# Editing a minibinder against a RelE/ParE family toxin

The target is a type II toxin-antitoxin system RelE/ParE family toxin.

Target sequence: MICLSDFMAYSLKYNEKAKQEIKKHCKKNKEMEKVIRRKLRQIIENPFYFKPLRKPMQNLRRVHILKSFVLVYSIQEKDKTVTVELFKHHDEVYKF

Starting binder: NRYPFLSRRVRERLVRVFARKYRGAVREARREGVELIDLVEDAFVEALEEMGFSRREAKAIFEIMDNDIYDIVFDEGDDVEGAARYLEEALQ

A model of the two together, with the target as the first chain:
Amino acid sequence: MICLSDFMAYSLKYNEKAKQEIKKHCKKNKEMEKVIRRKLRQIIENPFYFKPLRKPMQNLRRVHILKSFVLVYSIQEKDKTVTVELFKHHDEVYKF
Amino acid sequence: NRYPFLSRRVRERLVRVFARKYRGAVREARREGVELIDLVEDAFVEALEEMGFSRREAKAIFEIMDNDIYDIVFDEGDDVEGAARYLEEALQ
Repeated sequence: MICLSDFMAYSLKYNEKAKQEIKKHCKKNKEMEKVIRRKLRQIIENPFYFKPLRKPMQNLRRVHILKSFVLVYSIQEKDKTVTVELFKHHDEVYKF
Repeated sequence: NRYPFLSRRVRERLVRVFARKYRGAVREARREGVELIDLVEDAFVEALEEMGFSRREAKAIFEIMDNDIYDIVFDEGDDVEGAARYLEEALQ
């Protein structure tokens, strides 16, 4: 569990599938774990830092985890909460 | 400004130099049948090296900026002018 002590920092929640995917991939990849931790710290300190996705998904924001994976999150501003919605290989996110 | 450690002069030059390297990466991807996403880090690092950064410094800068650099490939693809505009906007 990442514990970030910051004045007015956002709380962090996980979609269950995303949480399990993160655990699975980080279990054998310490570099990925370090990148995720750094990116989540950035997000909690300023959830609007990373660009929103294009319409119709503009309520979601995309973060690259190394070259191959994408982490997608949403912001619940009223609750000061960031929810990690998805963690997947980039081929699975943008293909139609 | 999301990258204050880069001066205005450096940011302006980086856009121009990266555009040239990105054009080369697009050509290489087409010629060799490799994915542009696999070439873009080297294009960015080499742009900084051309500007006088050591490889270590260039890789550290890439680690900080990687989200924008990968977004260029996702959003702009083979559009070199679009890639340059994306980077210019990201550096503002």

All structures and outcomes here are computed predictions, with no affinity measurements behind them.

## Round 1: R2Q/N67S/D75S

Problem: Binder R2 rests against target Y49, N67 touches target F50 and hydrogen-bonds to the target H64 backbone, and D75 forms a salt bridge with target R62. What does R2Q/N67S/D75S do?

Solution: The modelled interface improves, and this design becomes the baseline for further edits. Q2 keeps its contact, while S75 only grazes target R62. S67 retains the backbone bond, touches target H64 and K39, and hydrogen-bonds to that lysine. Binder Y3 gains a hydrogen bond to target Y49, I64 a backbone bond to target K39, and D66 a salt bridge with target R38. The smaller serine at 67 may let the helix settle closer, though no edit is tested alone.

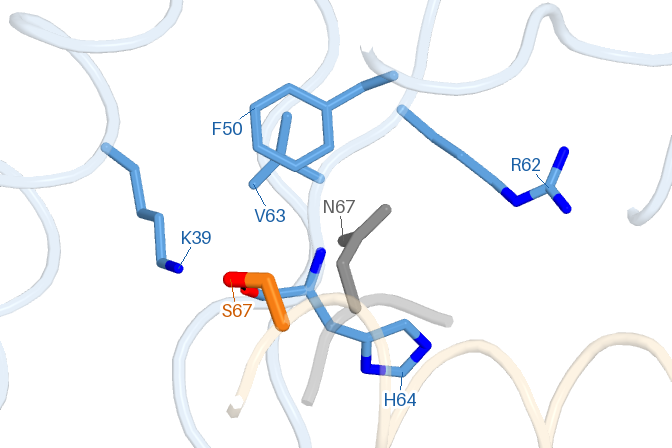
N67S beside target K39, F50, R62, V63 and H64, with the old side chain gray, the new one orange and target residues blue. Throughout, dashed lines are the polar contacts of just the one model drawn; the description keeps to bonds found in a majority of the models.

## Round 2: I37V/D38T

Problem: On the binder's second helix, I37 leans on target K67 and D38 forms a salt bridge with it. How does I37V/D38T fare?

Solution: The modelled interface deteriorates, so the baseline stays. V37 still reaches the lysine, but T38 makes no lasting contact. Losing the charge pair is the likely cost, although the shorter valine may contribute.

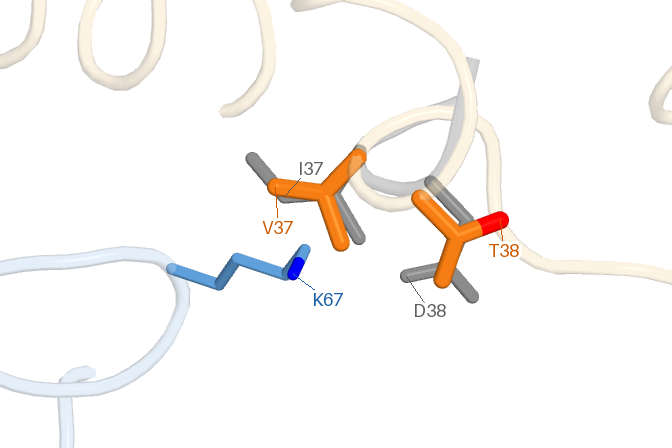
I37V/D38T beside target K67.

## Round 3: D71W

Problem: Binder D71, on the third helix, pairs with the charge of target R62 and lies against target H64. What follows from D71W?

Solution: The modelled interface deteriorates sharply, and the edit is dropped. The binder can no longer be placed reliably. Tryptophan removes the negative charge facing the arginine and probably crowds this part of the target's strand.

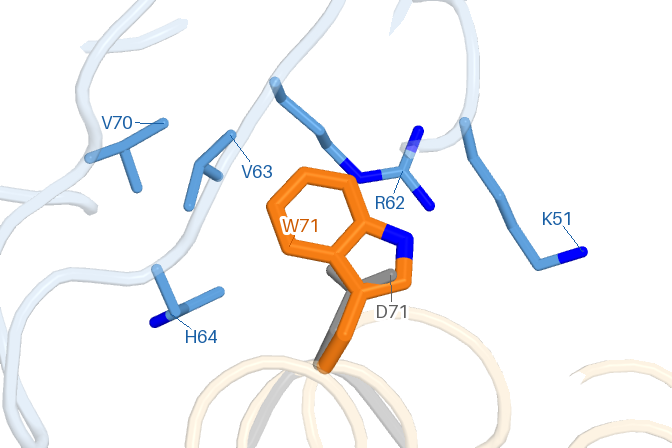
D71W laid onto the baseline pose, with target K51, R62, V63, H64 and V70.

## Round 4: I37W/D66Q

Problem: Binder I37 touches target K67, while D66 on the third helix forms salt bridges with target R38 and K39. What happens with I37W/D66Q?

Solution: There is a large deterioration in the modelled interface, and neither edit is kept. No dependable arrangement of the complex emerges. Neutral glutamine cannot replace the salt bridges, and tryptophan may be too big for position 37; either could be responsible.

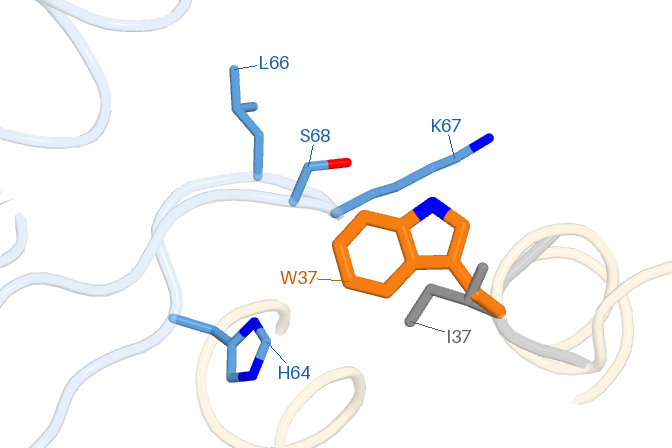
I37W laid onto the baseline pose, with target H64, L66, K67 and S68.

## Round 5: I37Y/Y86E

Problem: Binder I37 lies along target K67, and Y86 on the fourth helix lies along target K51. Where does I37Y/Y86E lead?

Solution: The modelled interface deteriorates greatly, leaving the baseline unchanged. The binder's placement is too uncertain to assign contacts. Glutamate might seem a natural partner for lysine, but it gives up a ring that can rest on the lysine's hydrocarbon stem. Added bulk at 37 is another possible cause.

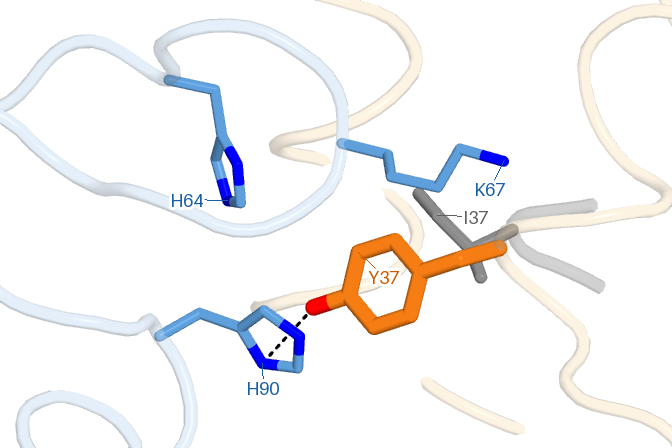
I37Y beside target H64, K67 and H90.

## Round 6: Y86R

Problem: Binder Y86 sits against target K51. What is the effect of Y86R alone?

Solution: The modelled interface deteriorates severely, and tyrosine stays. The prediction finds no convincing way to dock the binder. Arginine could repel the target lysine, but loss of the ring is an explanation that would also fit the glutamate variant.

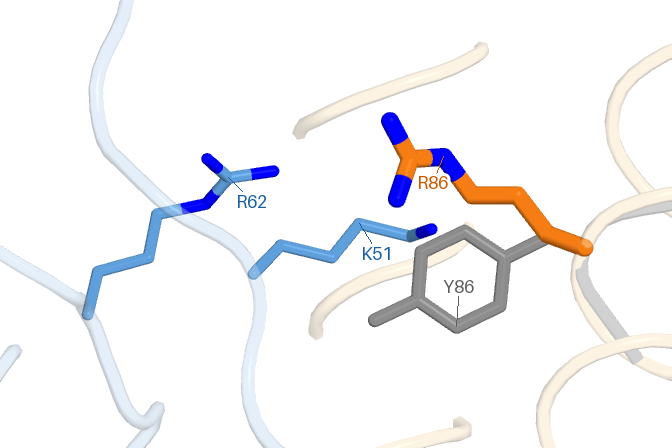
Y86R laid onto the baseline pose, with target K51 and R62.

## Round 7: I64V/A90H

Problem: Binder I64, on the third helix, makes a backbone hydrogen bond to target K39, and A90, on the fourth, makes one to target Y49. How does I64V/A90H compare?

Solution: The modelled interface deteriorates, and the pair is set aside. V64 keeps its bond, binder H90 touches and hydrogen-bonds to target Y49, and S75 gains a hydrogen bond to target R62. Binder D68, however, loses its packing against target Y49. The histidine may displace it, though the two edits cannot be separated here.

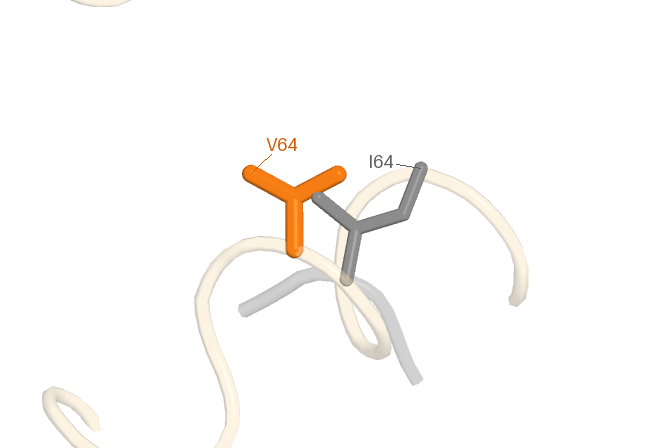
I64V, with no target residue near enough to be drawn.

## Round 8: E63Q/F74Y

Problem: On the third helix, binder E63 makes a backbone hydrogen bond to target R38, and F74 rests on target H64 and H90. What does E63Q/F74Y bring?

Solution: The modelled interface improves, and both edits join the baseline. Q63 keeps its bond, lies against target R38 and adds a backbone bond to target K39. Y74 retains the histidine contacts and hydrogen-bonds to the target K67 backbone. Binder S67 shifts its packing from target K39 to F50. Tyrosine plausibly helps by adding a hydroxyl while preserving the ring, but either edit could account for the gain.

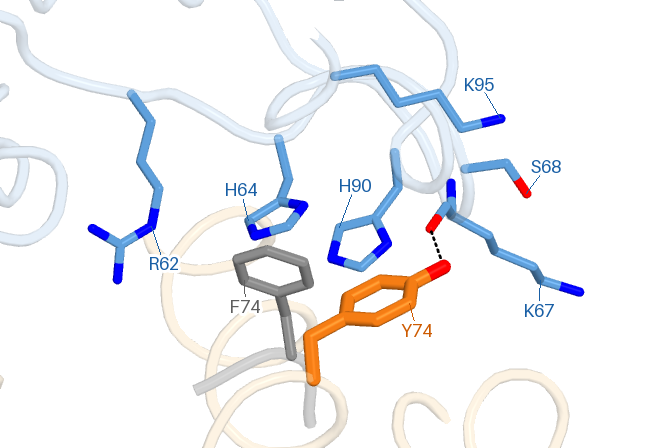
F74Y among target R62, H64, K67, S68, H90 and K95.

## Round 9: I37R/S67Y/D71S

Problem: Binder I37 touches target K67. S67 touches target F50 and H64, bonding to the latter's backbone, and D71 has a salt bridge to target R62 and a hydrogen bond to target H64. What comes of I37R/S67Y/D71S?

Solution: The modelled interface deteriorates steeply, and all three edits are discarded. No trustworthy pose remains. Each edit is suspect: arginine brings positive charge toward a lysine, tyrosine may overfill a close approach, and serine removes a salt bridge.

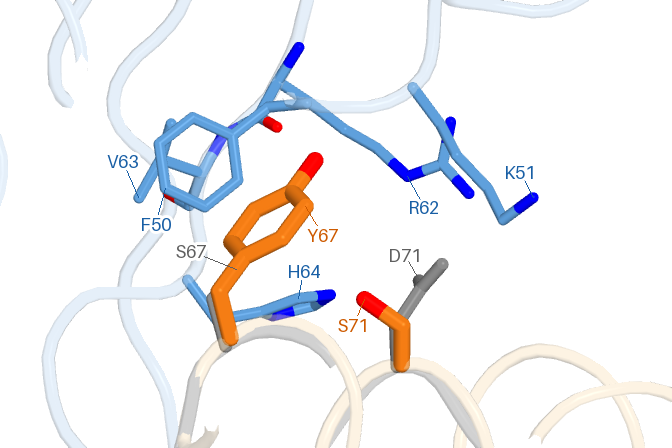
S67Y/D71S laid onto the baseline pose, with target F50, K51, R62, V63 and H64.

## Round 10: Y3F/Q63L/E89R

Problem: Binder Y3, in a loop, touches and hydrogen-bonds to target Y49. Q63 has backbone bonds to target R38 and K39, and E89 on the fourth helix grazes target K51. What does Y3F/Q63L/E89R change?

Solution: The modelled interface deteriorates, and the baseline holds. F3 has no steady contact, L63 still touches target R38 but loses the bond to it, and R89 sits near the positive target K51. Lost hydrogen bonds and charge repulsion may both contribute.

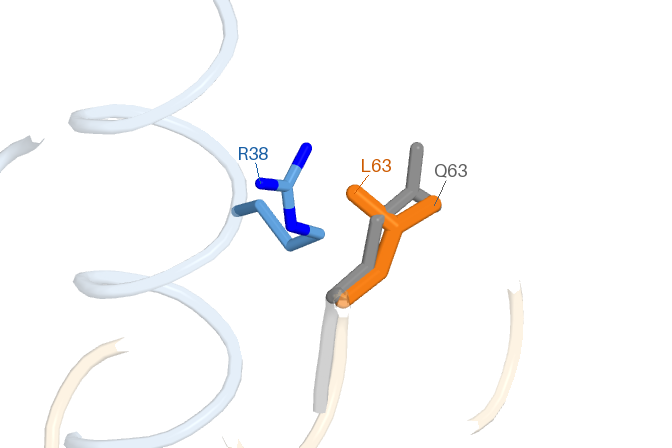
Q63L beside target R38.

## Round 11: Y70F/Y74I

Problem: Binder Y70 nestles against target H64, L66 and K67. Y74 touches target H64 and H90 and bonds to the target K67 backbone. How does Y70F/Y74I turn out?

Solution: A large deterioration of the modelled interface follows, so both tyrosines remain. The complex cannot be modelled with confidence. Branched isoleucine is probably a poor substitute for a flat ring against histidines, though removing the hydroxyl at 70 may matter too.

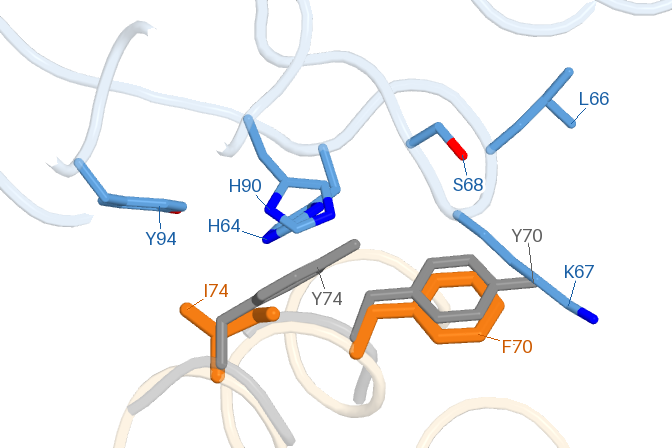
Y70F/Y74I among target H64, L66, K67, S68, H90 and Y94.

## Round 12: I37F

Problem: Binder I37 contacts target K67. What does I37F do by itself?

Solution: The modelled interface deteriorates sharply, and isoleucine is retained. F37 reaches target H64, K67 and H90, binder S67 engages target K39, and Y74 touches target R62. Yet Q63 loses its packing on target R38 and its bond to target K39, and I64 loses a backbone bond to target Q42. The ring may shift the binder's seating, consistent with the poor results of every variant carrying a large residue at 37.

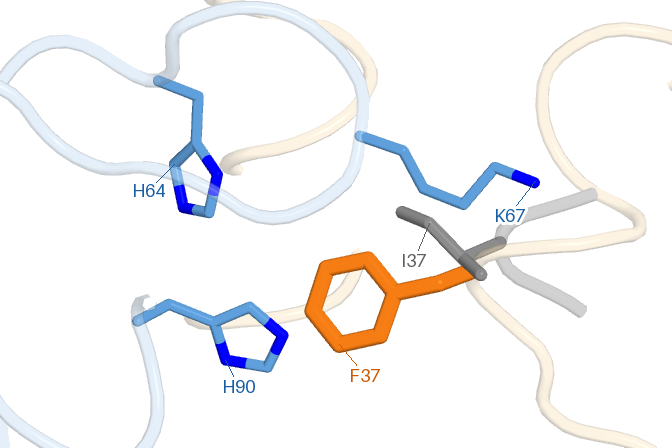
I37F beside target H64, K67 and H90.

## Round 13: E89Q

Problem: Binder E89 only brushes target K51. What is the result of E89Q?

Solution: The modelled interface deteriorates, so glutamate stays. Q89 makes equally faint contact. Binder S67 engages target K39, while Q63 and I64 lose the same contacts as in round 12. The local contact explains little, but attraction to the lysine at a distance would fit both this result and the earlier arginine variant.

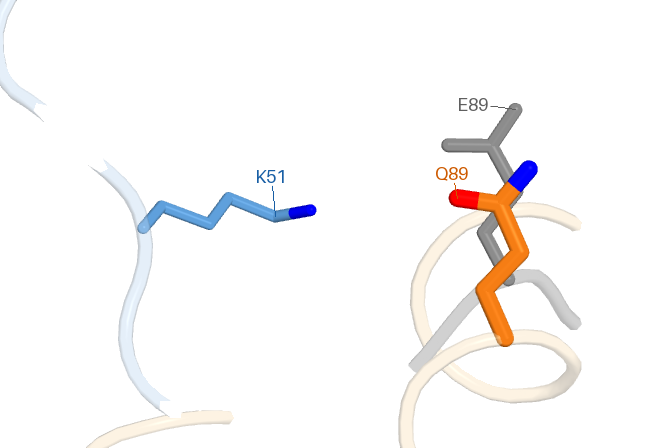
E89Q beside target K51.

## Round 14: Y3R/Y74H

Problem: Binder Y3 touches and hydrogen-bonds to target Y49, while Y74 meets target H64, H90 and the K67 backbone. How does Y3R/Y74H perform?

Solution: With this pair the modelled interface deteriorates, and the baseline is unchanged. R3 hardly reaches target Y49, and binder S67 loses touch with target F50. H74 preserves the tyrosine's contacts, including the backbone bond. The cost may therefore lie at position 3, though a smaller ring at 74 could share it.

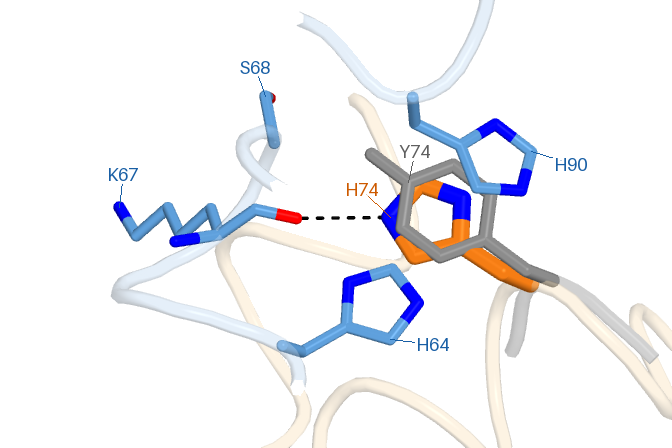
Y74H beside target H64, K67, S68 and H90.

## Round 15: I64V

Problem: Binder I64 makes backbone hydrogen bonds to target K39 and Q42. What happens with I64V alone?

Solution: The modelled interface improves, and valine enters the baseline. V64 makes the same bonds, so the contacts do not explain the gain. The result casts suspicion on A90H in round 7, although the baseline has changed since then.

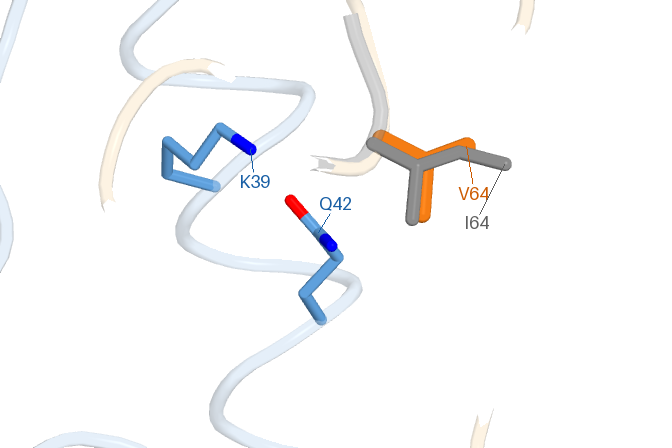
I64V beside target K39 and Q42.

## Round 16: Q2T/M65A

Problem: Binder Q2, in the opening loop, rests on target Y49, and M65 on the third helix skims target K39. Where does Q2T/M65A leave the design?

Solution: The modelled interface improves, and both edits are carried forward. T2 still touches target Y49, A65 has no steady target contact, and binder Y3 loses its hydrogen bond to target Y49. These contacts offer no clear reason; trimming long, flexible side chains may ease the fit.

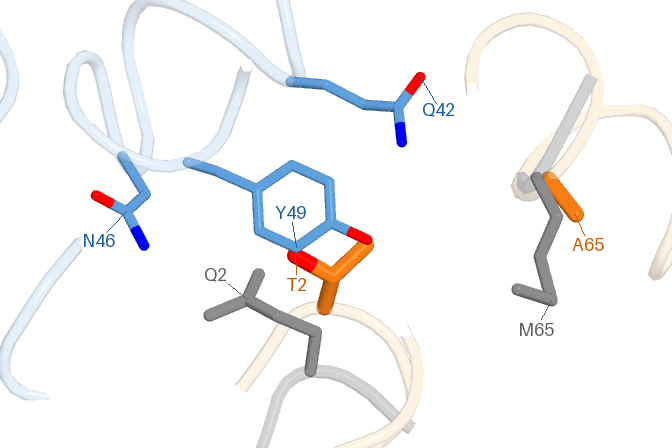
Q2T/M65A with target Q42, N46 and Y49.

## Round 17: Y74E

Problem: Binder Y74 lies against target H64 and H90 and hydrogen-bonds to the target K67 backbone. What follows from Y74E?

Solution: The modelled interface deteriorates greatly, and the edit is rejected. E74 still touches the histidines and bonds to target H90, but the backbone bond is gone. Binder T2 and S67 gain bonds to target Q42 and K39, respectively, while Q63 loses its hold on target R38 and K39, and V64 its bond to target Q42. This site appears to prefer an aromatic ring to a negative charge, despite the basic residues nearby.

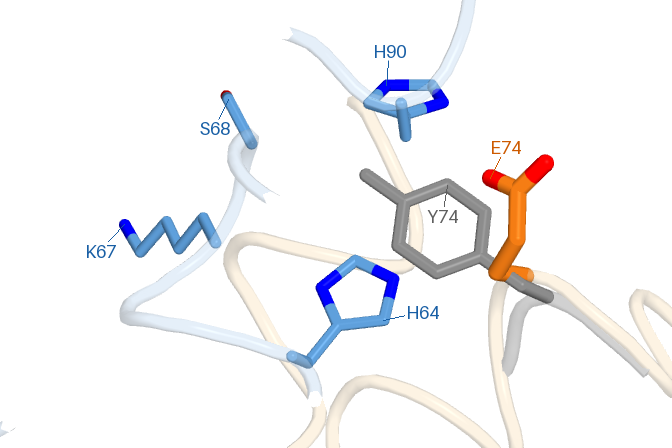
Y74E beside target H64, K67, S68 and H90.

## Round 18: Q63D/S67D/Y70D

Problem: Binder Q63 contacts target R38 and K39, S67 bonds to the target H64 backbone, and Y70 covers target H64, L66 and K67. What does Q63D/S67D/Y70D produce?

Solution: The modelled interface deteriorates severely, and none of the edits is kept. The binder has no reliable placement. Aspartate probably cannot replace the tyrosine's broad surface, and it lacks serine's hydrogen-bond donor. Clustering acids beside binder D66, D68 and D71 may add strain.

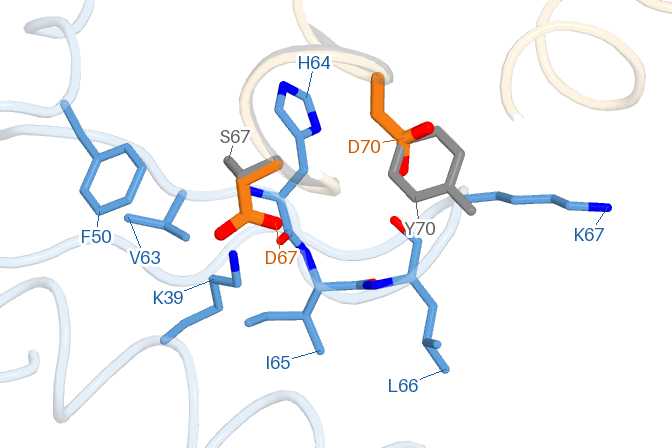
S67D/Y70D laid onto the baseline pose, with target K39, F50, V63, H64, I65, L66 and K67.

## Round 19: D66E/Y86A

Problem: Binder D66 forms salt bridges with target R38 and K39, and Y86 leans on target K51. How does D66E/Y86A fare?

Solution: The modelled interface deteriorates steeply, and the baseline stands. The prediction settles on no credible complex. Losing the ring at 86 fits the other results at that position, though the longer glutamate could also misplace the charge at 66.

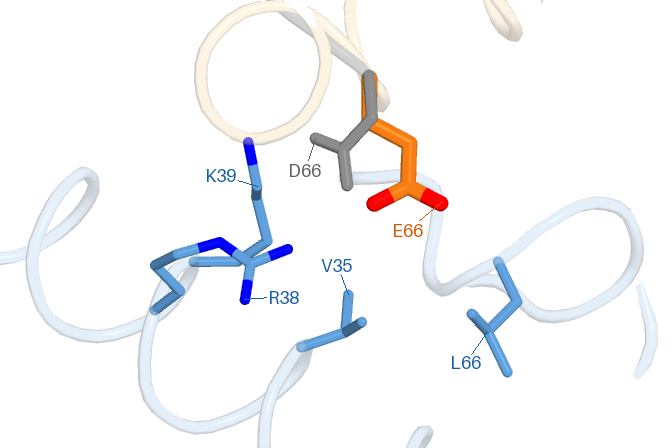
D66E laid onto the baseline pose, with target V35, R38, K39 and L66.

## The resulting design

The best design comes from round 16 and carries R2T/E63Q/I64V/M65A/N67S/F74Y/D75S. Its modelled interface is confidently predicted and greatly improved over the start.

Final binder: NTYPFLSRRVRERLVRVFARKYRGAVREARREGVELIDLVEDAFVEALEEMGFSRREAKAIFQVADSDIYDIVYSEGDDVEGAARYLEEALQ

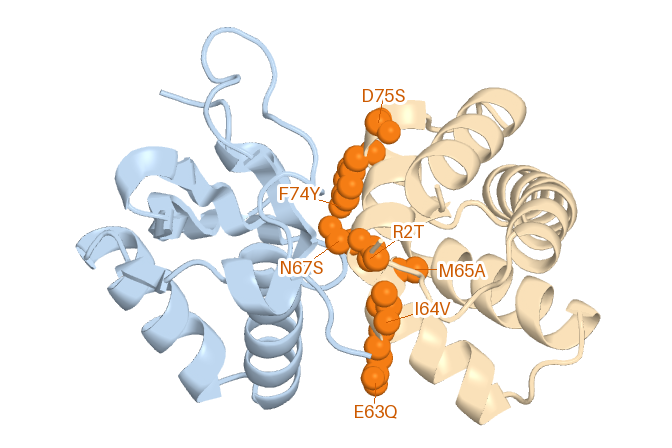
The final complex, with the target pale blue, the binder pale orange and side chains that differ from the start as orange spheres.

## What does this target want from a binder?

The predictions favor an interface carried by the binder's third helix, with acids in specific places: D66 facing target R38 and K39, and D71 facing target R62. Between them they favor a small serine at 67, bonded to the target H64 backbone. Binder Y70 and Y74 supply aromatic surfaces around target H64, with Y74 also bonding to the target K67 backbone. Q63 and V64 add backbone bonds to the target helix bearing K39 and Q42.

Around this core, the favored design holds target K67 with binder I37 and D38, and places Y86 against target K51 with E89 nearby. Binder T2, D68 and A90 meet target Y49.

The predictions disfavor bulky residues at binder position 37, loss of the ring at 74 or 86, and variants that remove the acids at 38, 66, 71 or 89, though several of these edits appear only in combination. They also argue against adding acids indiscriminately: even on this positively charged surface, every variant that trades a contacting tyrosine for an acid fares far worse.